# Reshaping a nanobody against a KTSC domain protein

Our starting design is a nanobody of 120 residues, modelled against a KTSC domain-containing protein from Pedobacter agri.

Here is the target: MKNYQLTITVGTDNRKFDLAEYMFHDGERCKYHVFENGILLAAFVPDHHNFLQLCKNPGHLDDDLVDLLADSLESHIPPIPKVI

And here is the starting nanobody: QVQLQESGGGLVQAGGSLRLSCAASGSVIRILATDWDRQAPGKQRELVATINRRGRIAYADSVKGRFTISRDNAKNTVYLQMNSLKPEDTAVYYCNALARLDDDGVEDYWGQGTQVTVSS

Here is the predicted structure of the unmutated complex.
Amino acid sequence: MKNYQLTITVGTDNRKFDLAEYMFHDGERCKYHVFENGILLAAFVPDHHNFLQLCKNPGHLDDDLVDLLADSLESHIPPIPKVI
Amino acid sequence: QVQLQESGGGLVQAGGSLRLSCAASGSVIRILATDWDRQAPGKQRELVATINRRGRIAYADSVKGRFTISRDNAKNTVYLQMNSLKPEDTAVYYCNALARLDDDGVEDYWGQGTQVTVSS
Repeated sequence: MKNYQLTITVGTDNRKFDLAEYMFHDGERCKYHVFENGILLAAFVPDHHNFLQLCKNPGHLDDDLVDLLADSLESHIPPIPKVI
Repeated sequence: QVQLQESGGGLVQAGGSLRLSCAASGSVIRILATDWDRQAPGKQRELVATINRRGRIAYADSVKGRFTISRDNAKNTVYLQMNSLKPEDTAVYYCNALARLDDDGVEDYWGQGTQVTVSS
């Protein structure tokens, strides 16, 4: 499991999120888990072109925050897929 | 549960055009991404085009510049405009959707396919 920290501007606030990247696990499709202050807010899965899609939403985040997180995660994570 | 229905396939001469539709219905929180795949007889299924809810689009190299994927959110429908068709585009075309049914995960759904035949 790899761990990263991101600071993201949400409106006027700078919020700190912890990202955990999981290796494949039986039954676990949601590769990226996003925490704030130790609380799991959301999990993301790469789609077939490796763009991140909301997989779990225990934090009940609205669409605007979800999209902001996905964009930030995609820009932070190295371009892993062999995109051609 | 999500149901996907493809339409718009048929027989067309080389150089012609077709427009495929993939209409989604059923109970789902959100469709996250929709793909068009194709499979010719005796060949492996290949990804042709994708569009996701955030508007990201990608194409297989073999169709770039000839095929265009688009979405009408009001109709829950994804389209594949196929121009400059070639005999090697002959295949059964399938749509596939990655969808969230609830807050705990995602599922893949497939349509039954629509035949596209390009004659020379």

Residues are numbered consecutively along each chain, without an antibody numbering scheme. All the structures and binding effects we discuss are computed, not measured.

The nanobody sits across the target's strands and neighbouring loops. From CDR2, Arg53, Arg54 and Arg56 reach an acidic target helix bearing Asp67, Asp71 and Glu74. CDR1 brings Asp35 to the target's His48, while CDR3 runs along the target's Val45 and Cys55 and pairs its Asp108 with the target's Arg29. We compare each mutant with the baseline, meaning the best design up to that point.

## A58G

We begin in CDR2 with A58G, which is predicted to boost binding. Ala58 rests against the target's His49, whereas glycine only grazes the target's Ile84. His49 now forms hydrogen bonds with the binder's Asp35 and Thr50, although some CDR3 contacts with the target's Cys55 go. Removing the methyl group may let His49 settle among polar partners. This mutant becomes the baseline.

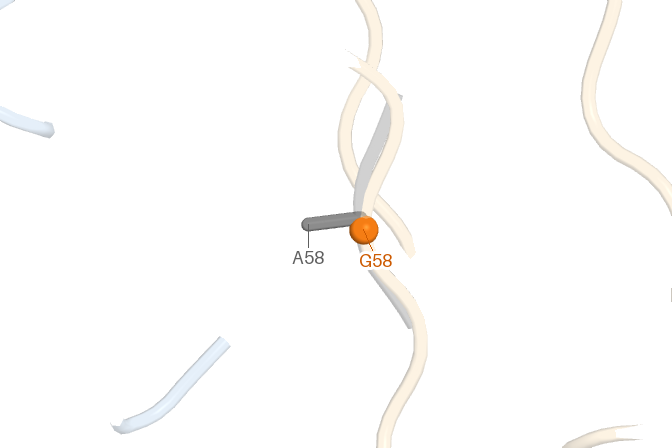
A58G, with the old binder laid onto the new pose and no target residue near enough to draw; in the close-ups, old side chains are gray, new ones orange and target residues blue. Dashes in these pictures mark polar contacts in a single prediction; the text counts only contacts that most of the models share.

## V106T

In CDR3, V106T is predicted to diminish binding sharply. Val106 lies against the target's Val45 and Cys55, but with threonine the complex cannot be modelled reliably. The two side chains have almost the same shape, so the likely trouble is a hydroxyl on a nonpolar patch. We keep valine.

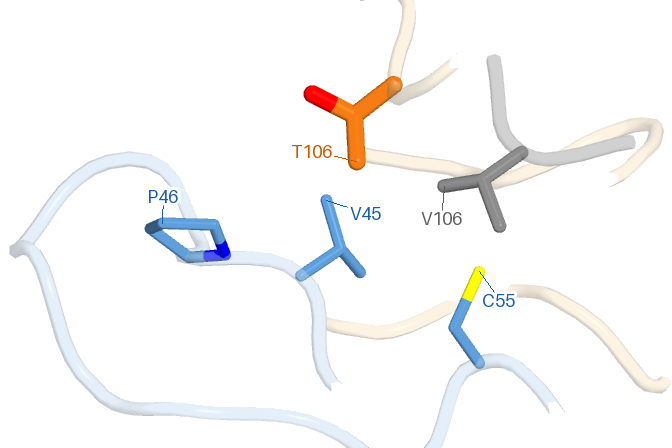
V106T laid onto the earlier pose, beside the target's Val45, Pro46 and Cys55.

## N52T

Back in CDR2, the prediction for N52T is diminished binding. Asn52 hydrogen-bonds to the target's Asp47 and touches its Gln53; threonine meets the target's Phe51 instead. The binder's Asp35 and Thr50 also lose their bonds to the target's His49. Threonine is probably too short to replace the amide, and asparagine stays.

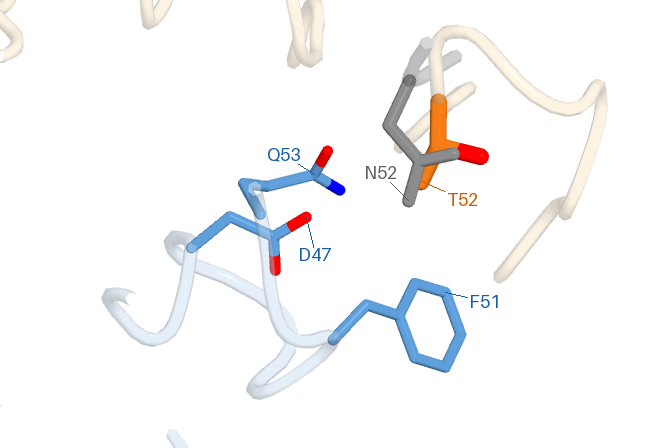
N52T with the target's Asp47, Phe51 and Gln53.

## R56H

Two residues beyond Arg54, R56H is predicted to boost binding. In this baseline, the binder's Arg56 simply leans on the target's Phe51, and histidine does likewise. Elsewhere, a salt bridge from the binder's Glu107 to the target's Arg29 disappears. The contacts do not explain the gain, though a compact ring may suit an aromatic neighbour. We carry His56 forward alongside Gly58.

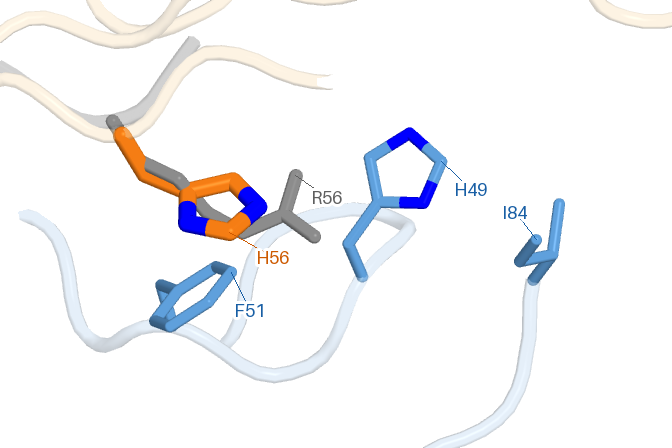
R56H with the target's His49, Phe51 and Ile84.

## R54W

For R54W, also in CDR2, we see a large predicted fall in binding. Arg54 forms salt bridges with the target's Asp67, Asp71 and Glu74, hydrogen-bonds to its Leu52 backbone, and lies against its Gln53 and Ala70. Tryptophan touches the target's Phe51 and Gln53, and the nanobody shifts, pulling Asp35 away from the target's His49. A neutral ring apparently cannot replace the charge, so the baseline stands.

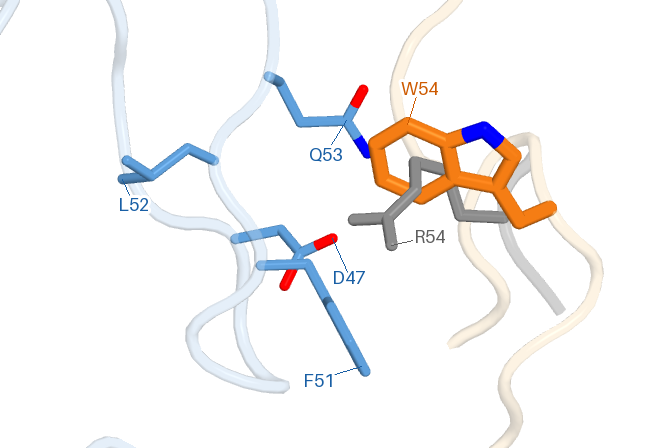
R54W, with the old binder laid onto the new pose, near the target's Asp47, Phe51, Leu52 and Gln53.

## D108P

Late in CDR3, D108P is predicted to diminish binding severely. Asp108 makes a salt bridge with the target's Arg29 and a hydrogen bond with its His48. The proline mutant yields no trustworthy complex. Proline removes the carboxylate and constrains the backbone, and either could be responsible. Aspartate remains.

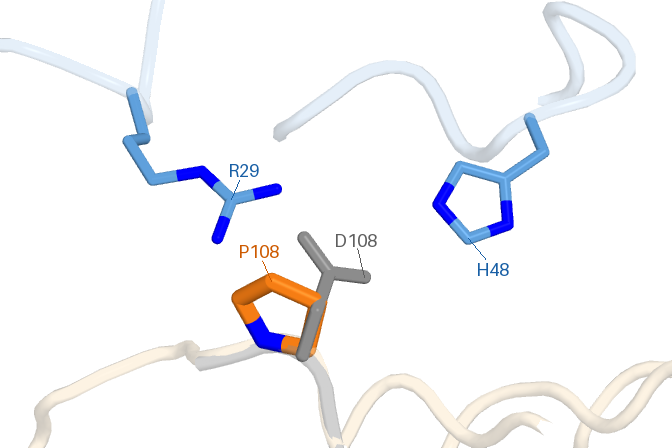
D108P laid onto the earlier pose, beside the target's Arg29 and His48.

## R100Q

R100Q, another CDR3 change, brings a predicted boost in binding. Arg100 rests on the target's Cys55. Glutamine preserves that contact and adds a hydrogen bond to the Cys55 backbone. A shorter, neutral amide seems well placed to meet this strand. The baseline now carries Gly58, His56 and Gln100.

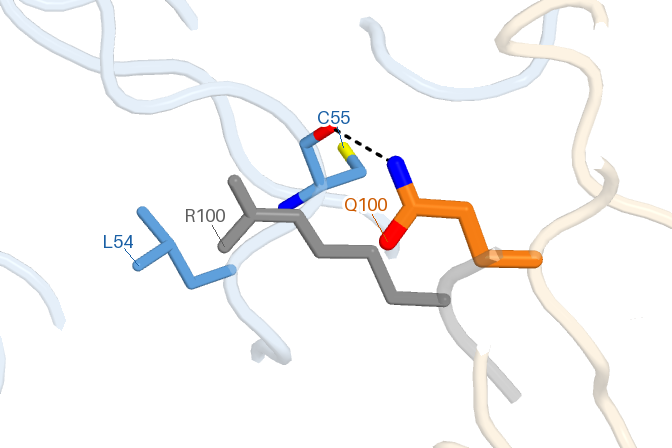
R100Q with the target's Leu54 and Cys55.

## R54M

Returning to position 54, R54M is predicted to diminish binding. Methionine lies along the target's Gln53, Val66 and Asp67, and gains a backbone-mediated hydrogen bond with Gln53. It cannot form arginine's salt bridges to the helix, however. A long, flexible chain seems to do only part of the job, and we keep Arg54.

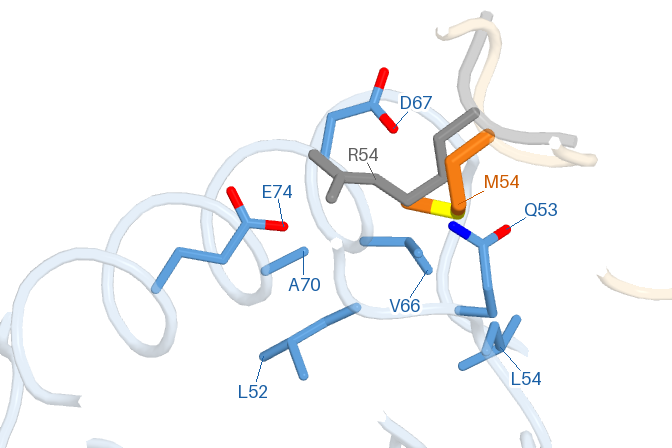
R54M with target residues including Leu52, Gln53, Val66, Asp67 and Glu74.

## N96L

At the start of CDR3, N96L leaves predicted binding about the same. Asn96 hydrogen-bonds to the target's His48, while leucine has no consistent partner. That bond seems dispensable, perhaps because the binder's Asp35 and Asp108 also engage His48. With nothing gained, the baseline keeps asparagine.

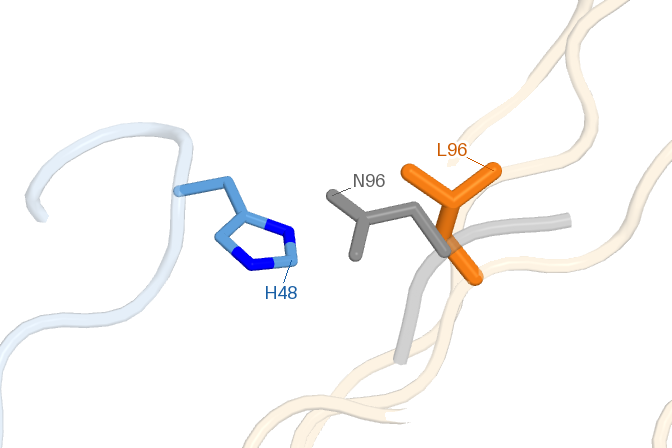
N96L beside the target's His48.

## R54G

With R54G, predicted binding is greatly diminished. Glycine merely brushes the target's Gln53, giving up both arginine's salt bridges and its contact with the target's Ala70. Losing reach and charge together plausibly explains why this fares worse than methionine. The change is dropped.

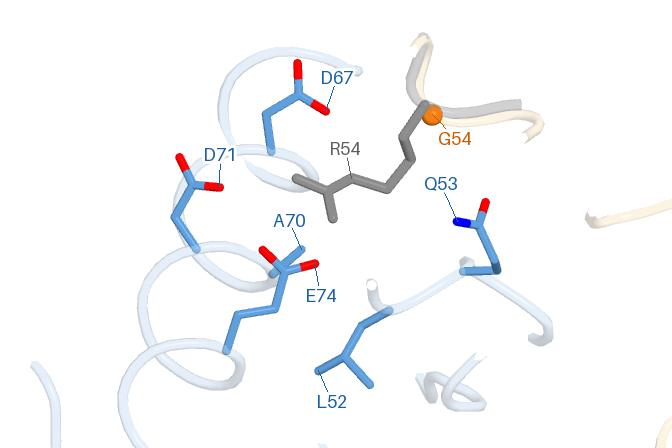
R54G with the target's Leu52, Gln53, Asp67, Ala70, Asp71 and Glu74.

## H56I

Next comes H56I in CDR2, predicted to diminish binding by a wide margin. Isoleucine still touches the target's Phe51, and the binder's Val106 and Glu107 even gain polar contacts with the target's Arg29. So the contacts leave this loss unexplained. Histidine and arginine both have flat, polar ends, which may suit the site better than a branched hydrocarbon. His56 stays.

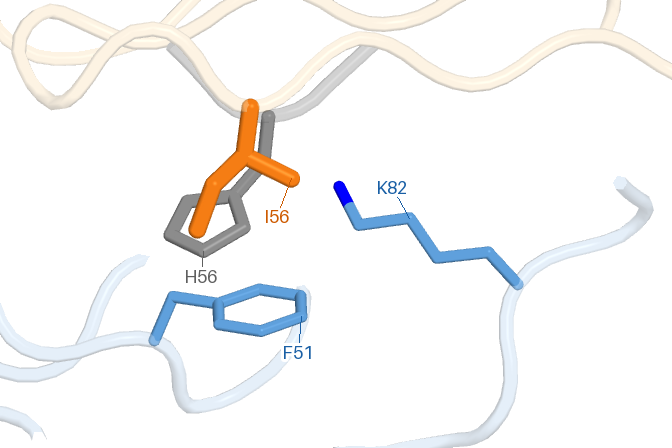
H56I with the target's Phe51 and Lys82.

## D35Y

In CDR1, D35Y is predicted to diminish binding. Asp35 hydrogen-bonds to the target's His48 and His49. Tyrosine lies against both but bonds only to the His48 backbone. The binder's Leu47 contact and Thr50 hydrogen bond with His49 also go, and its Asp104 comes near the target's like-charged Glu28. The ring probably crowds a site suited to a small carboxylate, so we retain aspartate.

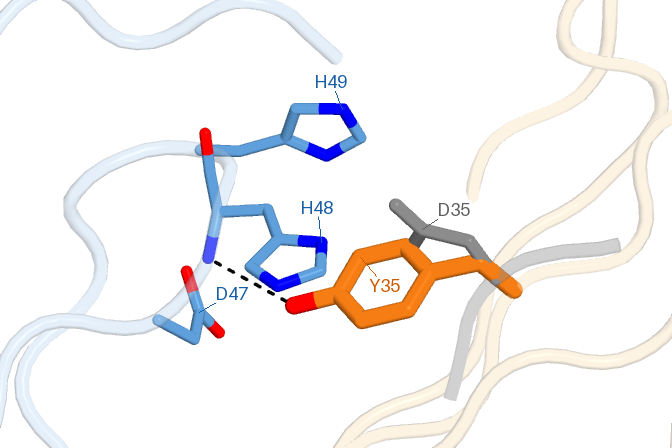
D35Y with the target's Asp47, His48 and His49.

## T50R

The CDR2 change T50R produces a steep predicted drop in binding. Thr50 touches and hydrogen-bonds to the target's His49. Arginine instead pairs with the target's Asp47 and meets its Phe51. The nanobody moves, and its Asp35 loses the His49 bond and ends up near the negative Asp47. The new salt bridge seems to cost the surrounding fit, and the baseline is unchanged.

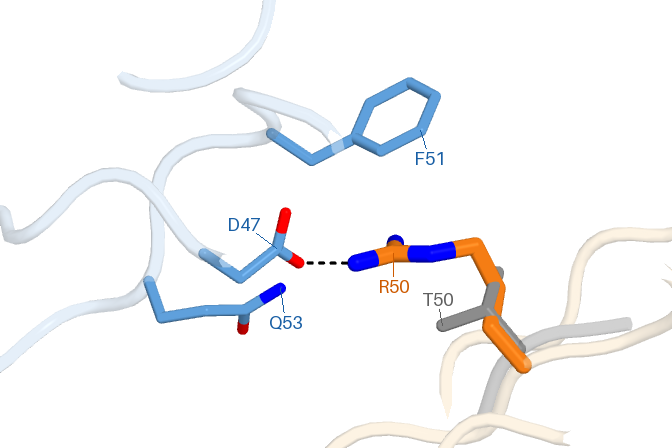
T50R, with the old binder laid onto the new pose, near the target's Asp47, Phe51 and Gln53.

## L98I

L98I in CDR3 is predicted to diminish binding. Leu98 sits against the target's Val45 and Asp47. Isoleucine keeps Asp47 but trades Val45 for the target's His48, and the binder's Asp108 loses its salt bridge to the target's Arg29. These side chains are isomers, which suggests that shape matters here. Leucine stays.

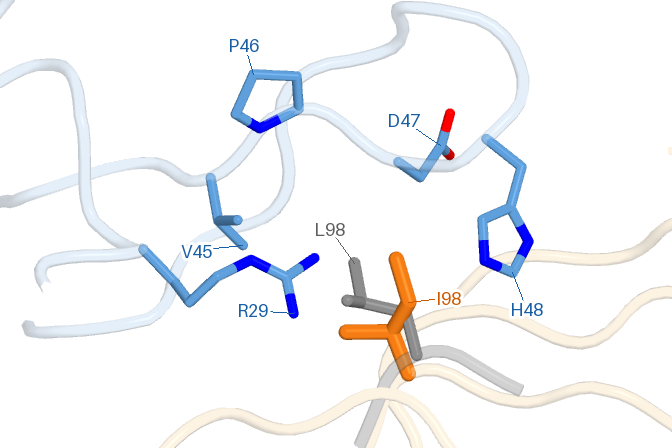
L98I with the target's Arg29, Val45, Pro46, Asp47 and His48.

## D104N

Further along CDR3, D104N makes no appreciable difference to predicted binding. Aspartate only skims the target's Glu28, and asparagine only skims its Lys56. At the edge of the interface, this charge appears to matter little. We leave the baseline as it is.

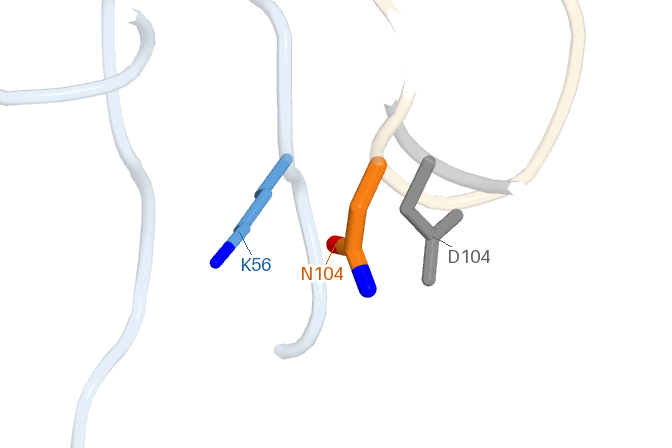
D104N beside the target's Lys56.

## L98F

Putting a ring at position 98, L98F, is predicted to diminish binding substantially. Phenylalanine keeps leucine's contact with the target's Asp47 but loses its Val45. Although the binder's Val106 gains contact with the target's Cys55, the salt bridge from the binder's Asp108 to Arg29 breaks again. As with isoleucine, a poor fit seems to disturb the neighbouring loop. We keep Leu98.

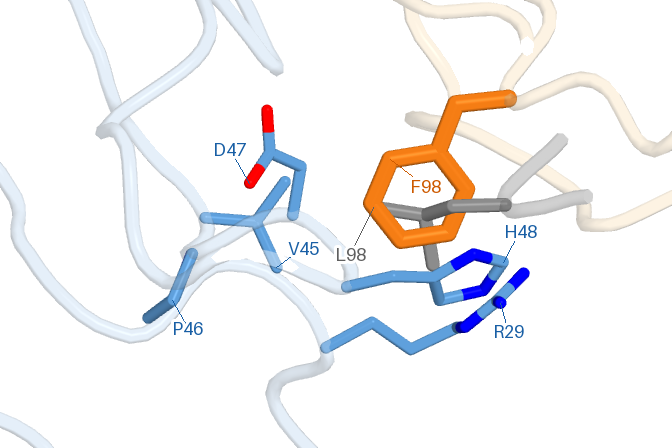
L98F with the target's Arg29, Val45, Pro46, Asp47 and His48.

## R54W with Gln100 present

R54W on the current baseline is again predicted to diminish binding heavily. This time no dependable arrangement of the complex emerges, so we cannot assign contacts to tryptophan. Losing arginine's hold on the acidic helix remains the likely cause, and the change is set aside.

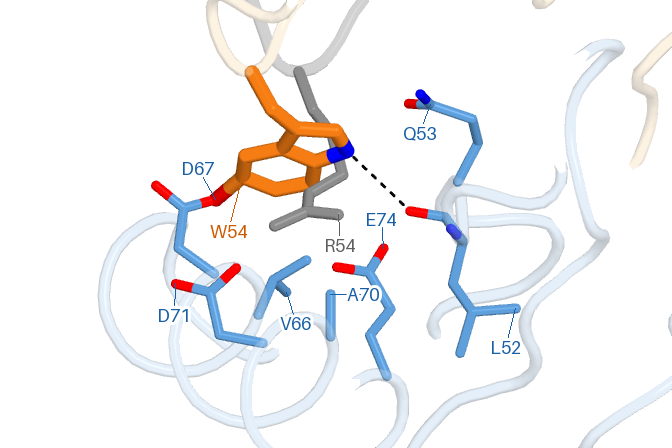
R54W with target residues including Leu52, Gln53, Asp67, Asp71 and Glu74.

## R54N

For R54N, the prediction is a large loss of binding. Like arginine, asparagine hydrogen-bonds to the target's Leu52 backbone, and it also bonds to the target's Gln53. But it is short and neutral, and leaves the helix unengaged. Hydrogen bonds to the strand appear insufficient, so Arg54 remains.

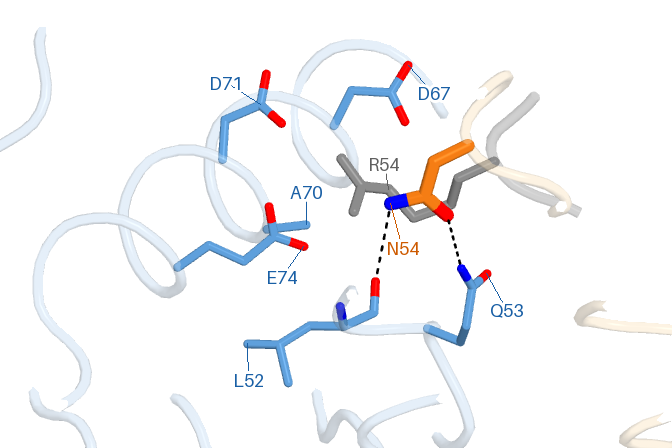
R54N with the target's Leu52, Gln53, Asp67, Ala70, Asp71 and Glu74.

## A99I

In CDR3, A99I leaves predicted binding essentially unchanged. Neither alanine nor isoleucine keeps up any contact with the target, so the added bulk presumably has nothing there to meet. The baseline retains alanine.

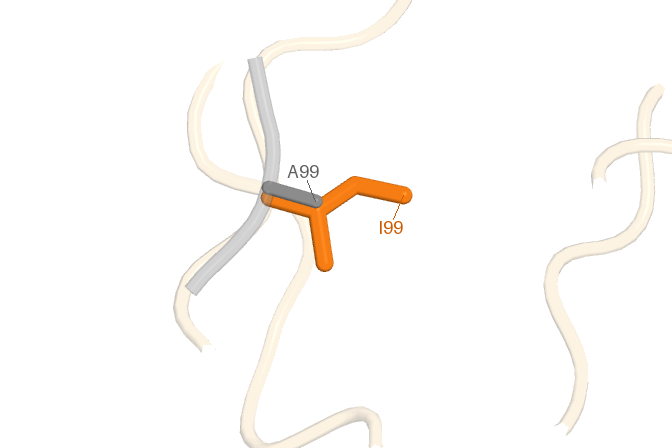
A99I, with no target residue close enough to draw.

## The resulting design

The best design combines A58G, R56H and R100Q. It is predicted to bind far better than the starting nanobody, with moderate confidence in the modelled interface.

Here is its sequence: QVQLQESGGGLVQAGGSLRLSCAASGSVIRILATDWDRQAPGKQRELVATINRRGHIGYADSVKGRFTISRDNAKNTVYLQMNSLKPEDTAVYYCNALAQLDDDGVEDYWGQGTQVTVSS

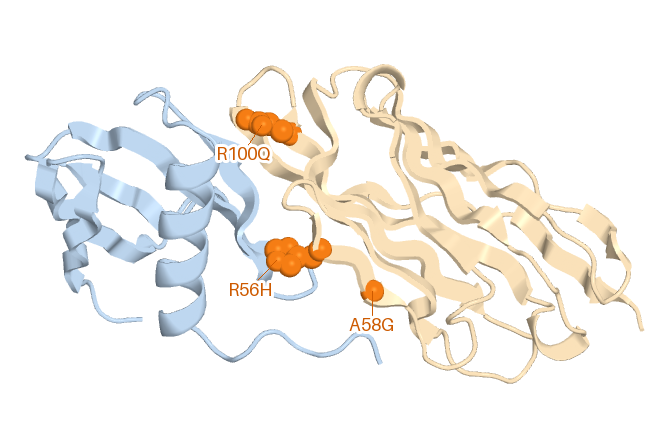
The whole final complex, with the target pale blue, the binder pale orange and the side chains that differ from the start as orange spheres.

## What this target wants from a binder

The predictions favor a long, positive side chain facing the target's Asp67, Asp71 and Glu74. The binder's Arg54 fills that role, and every neutral replacement tried fares worse. Around the target's Asp47, His48 and His49, they favor small polar partners, namely the binder's Asp35, Thr50 and Asn52, with Gly58 leaving room.

Over the target's Val45, the preference is for closely fitted aliphatic side chains, the binder's Leu98 and Val106. Nearby, the binder's Asp108 supplies a carboxylate for the target's Arg29 and His48. Histidine is favored at binder position 56, beside the target's Phe51, and glutamine at 100, against the target's Cys55 backbone. Binder positions 96, 99 and 104 tolerate the changes tried, without benefit.

What the predictions discourage in the binder is bulk at 35 or 50, threonine at 52 or 106, isoleucine at 56, a differently shaped side chain at 98, proline at 108 and, most consistently, loss of the positive charge at 54.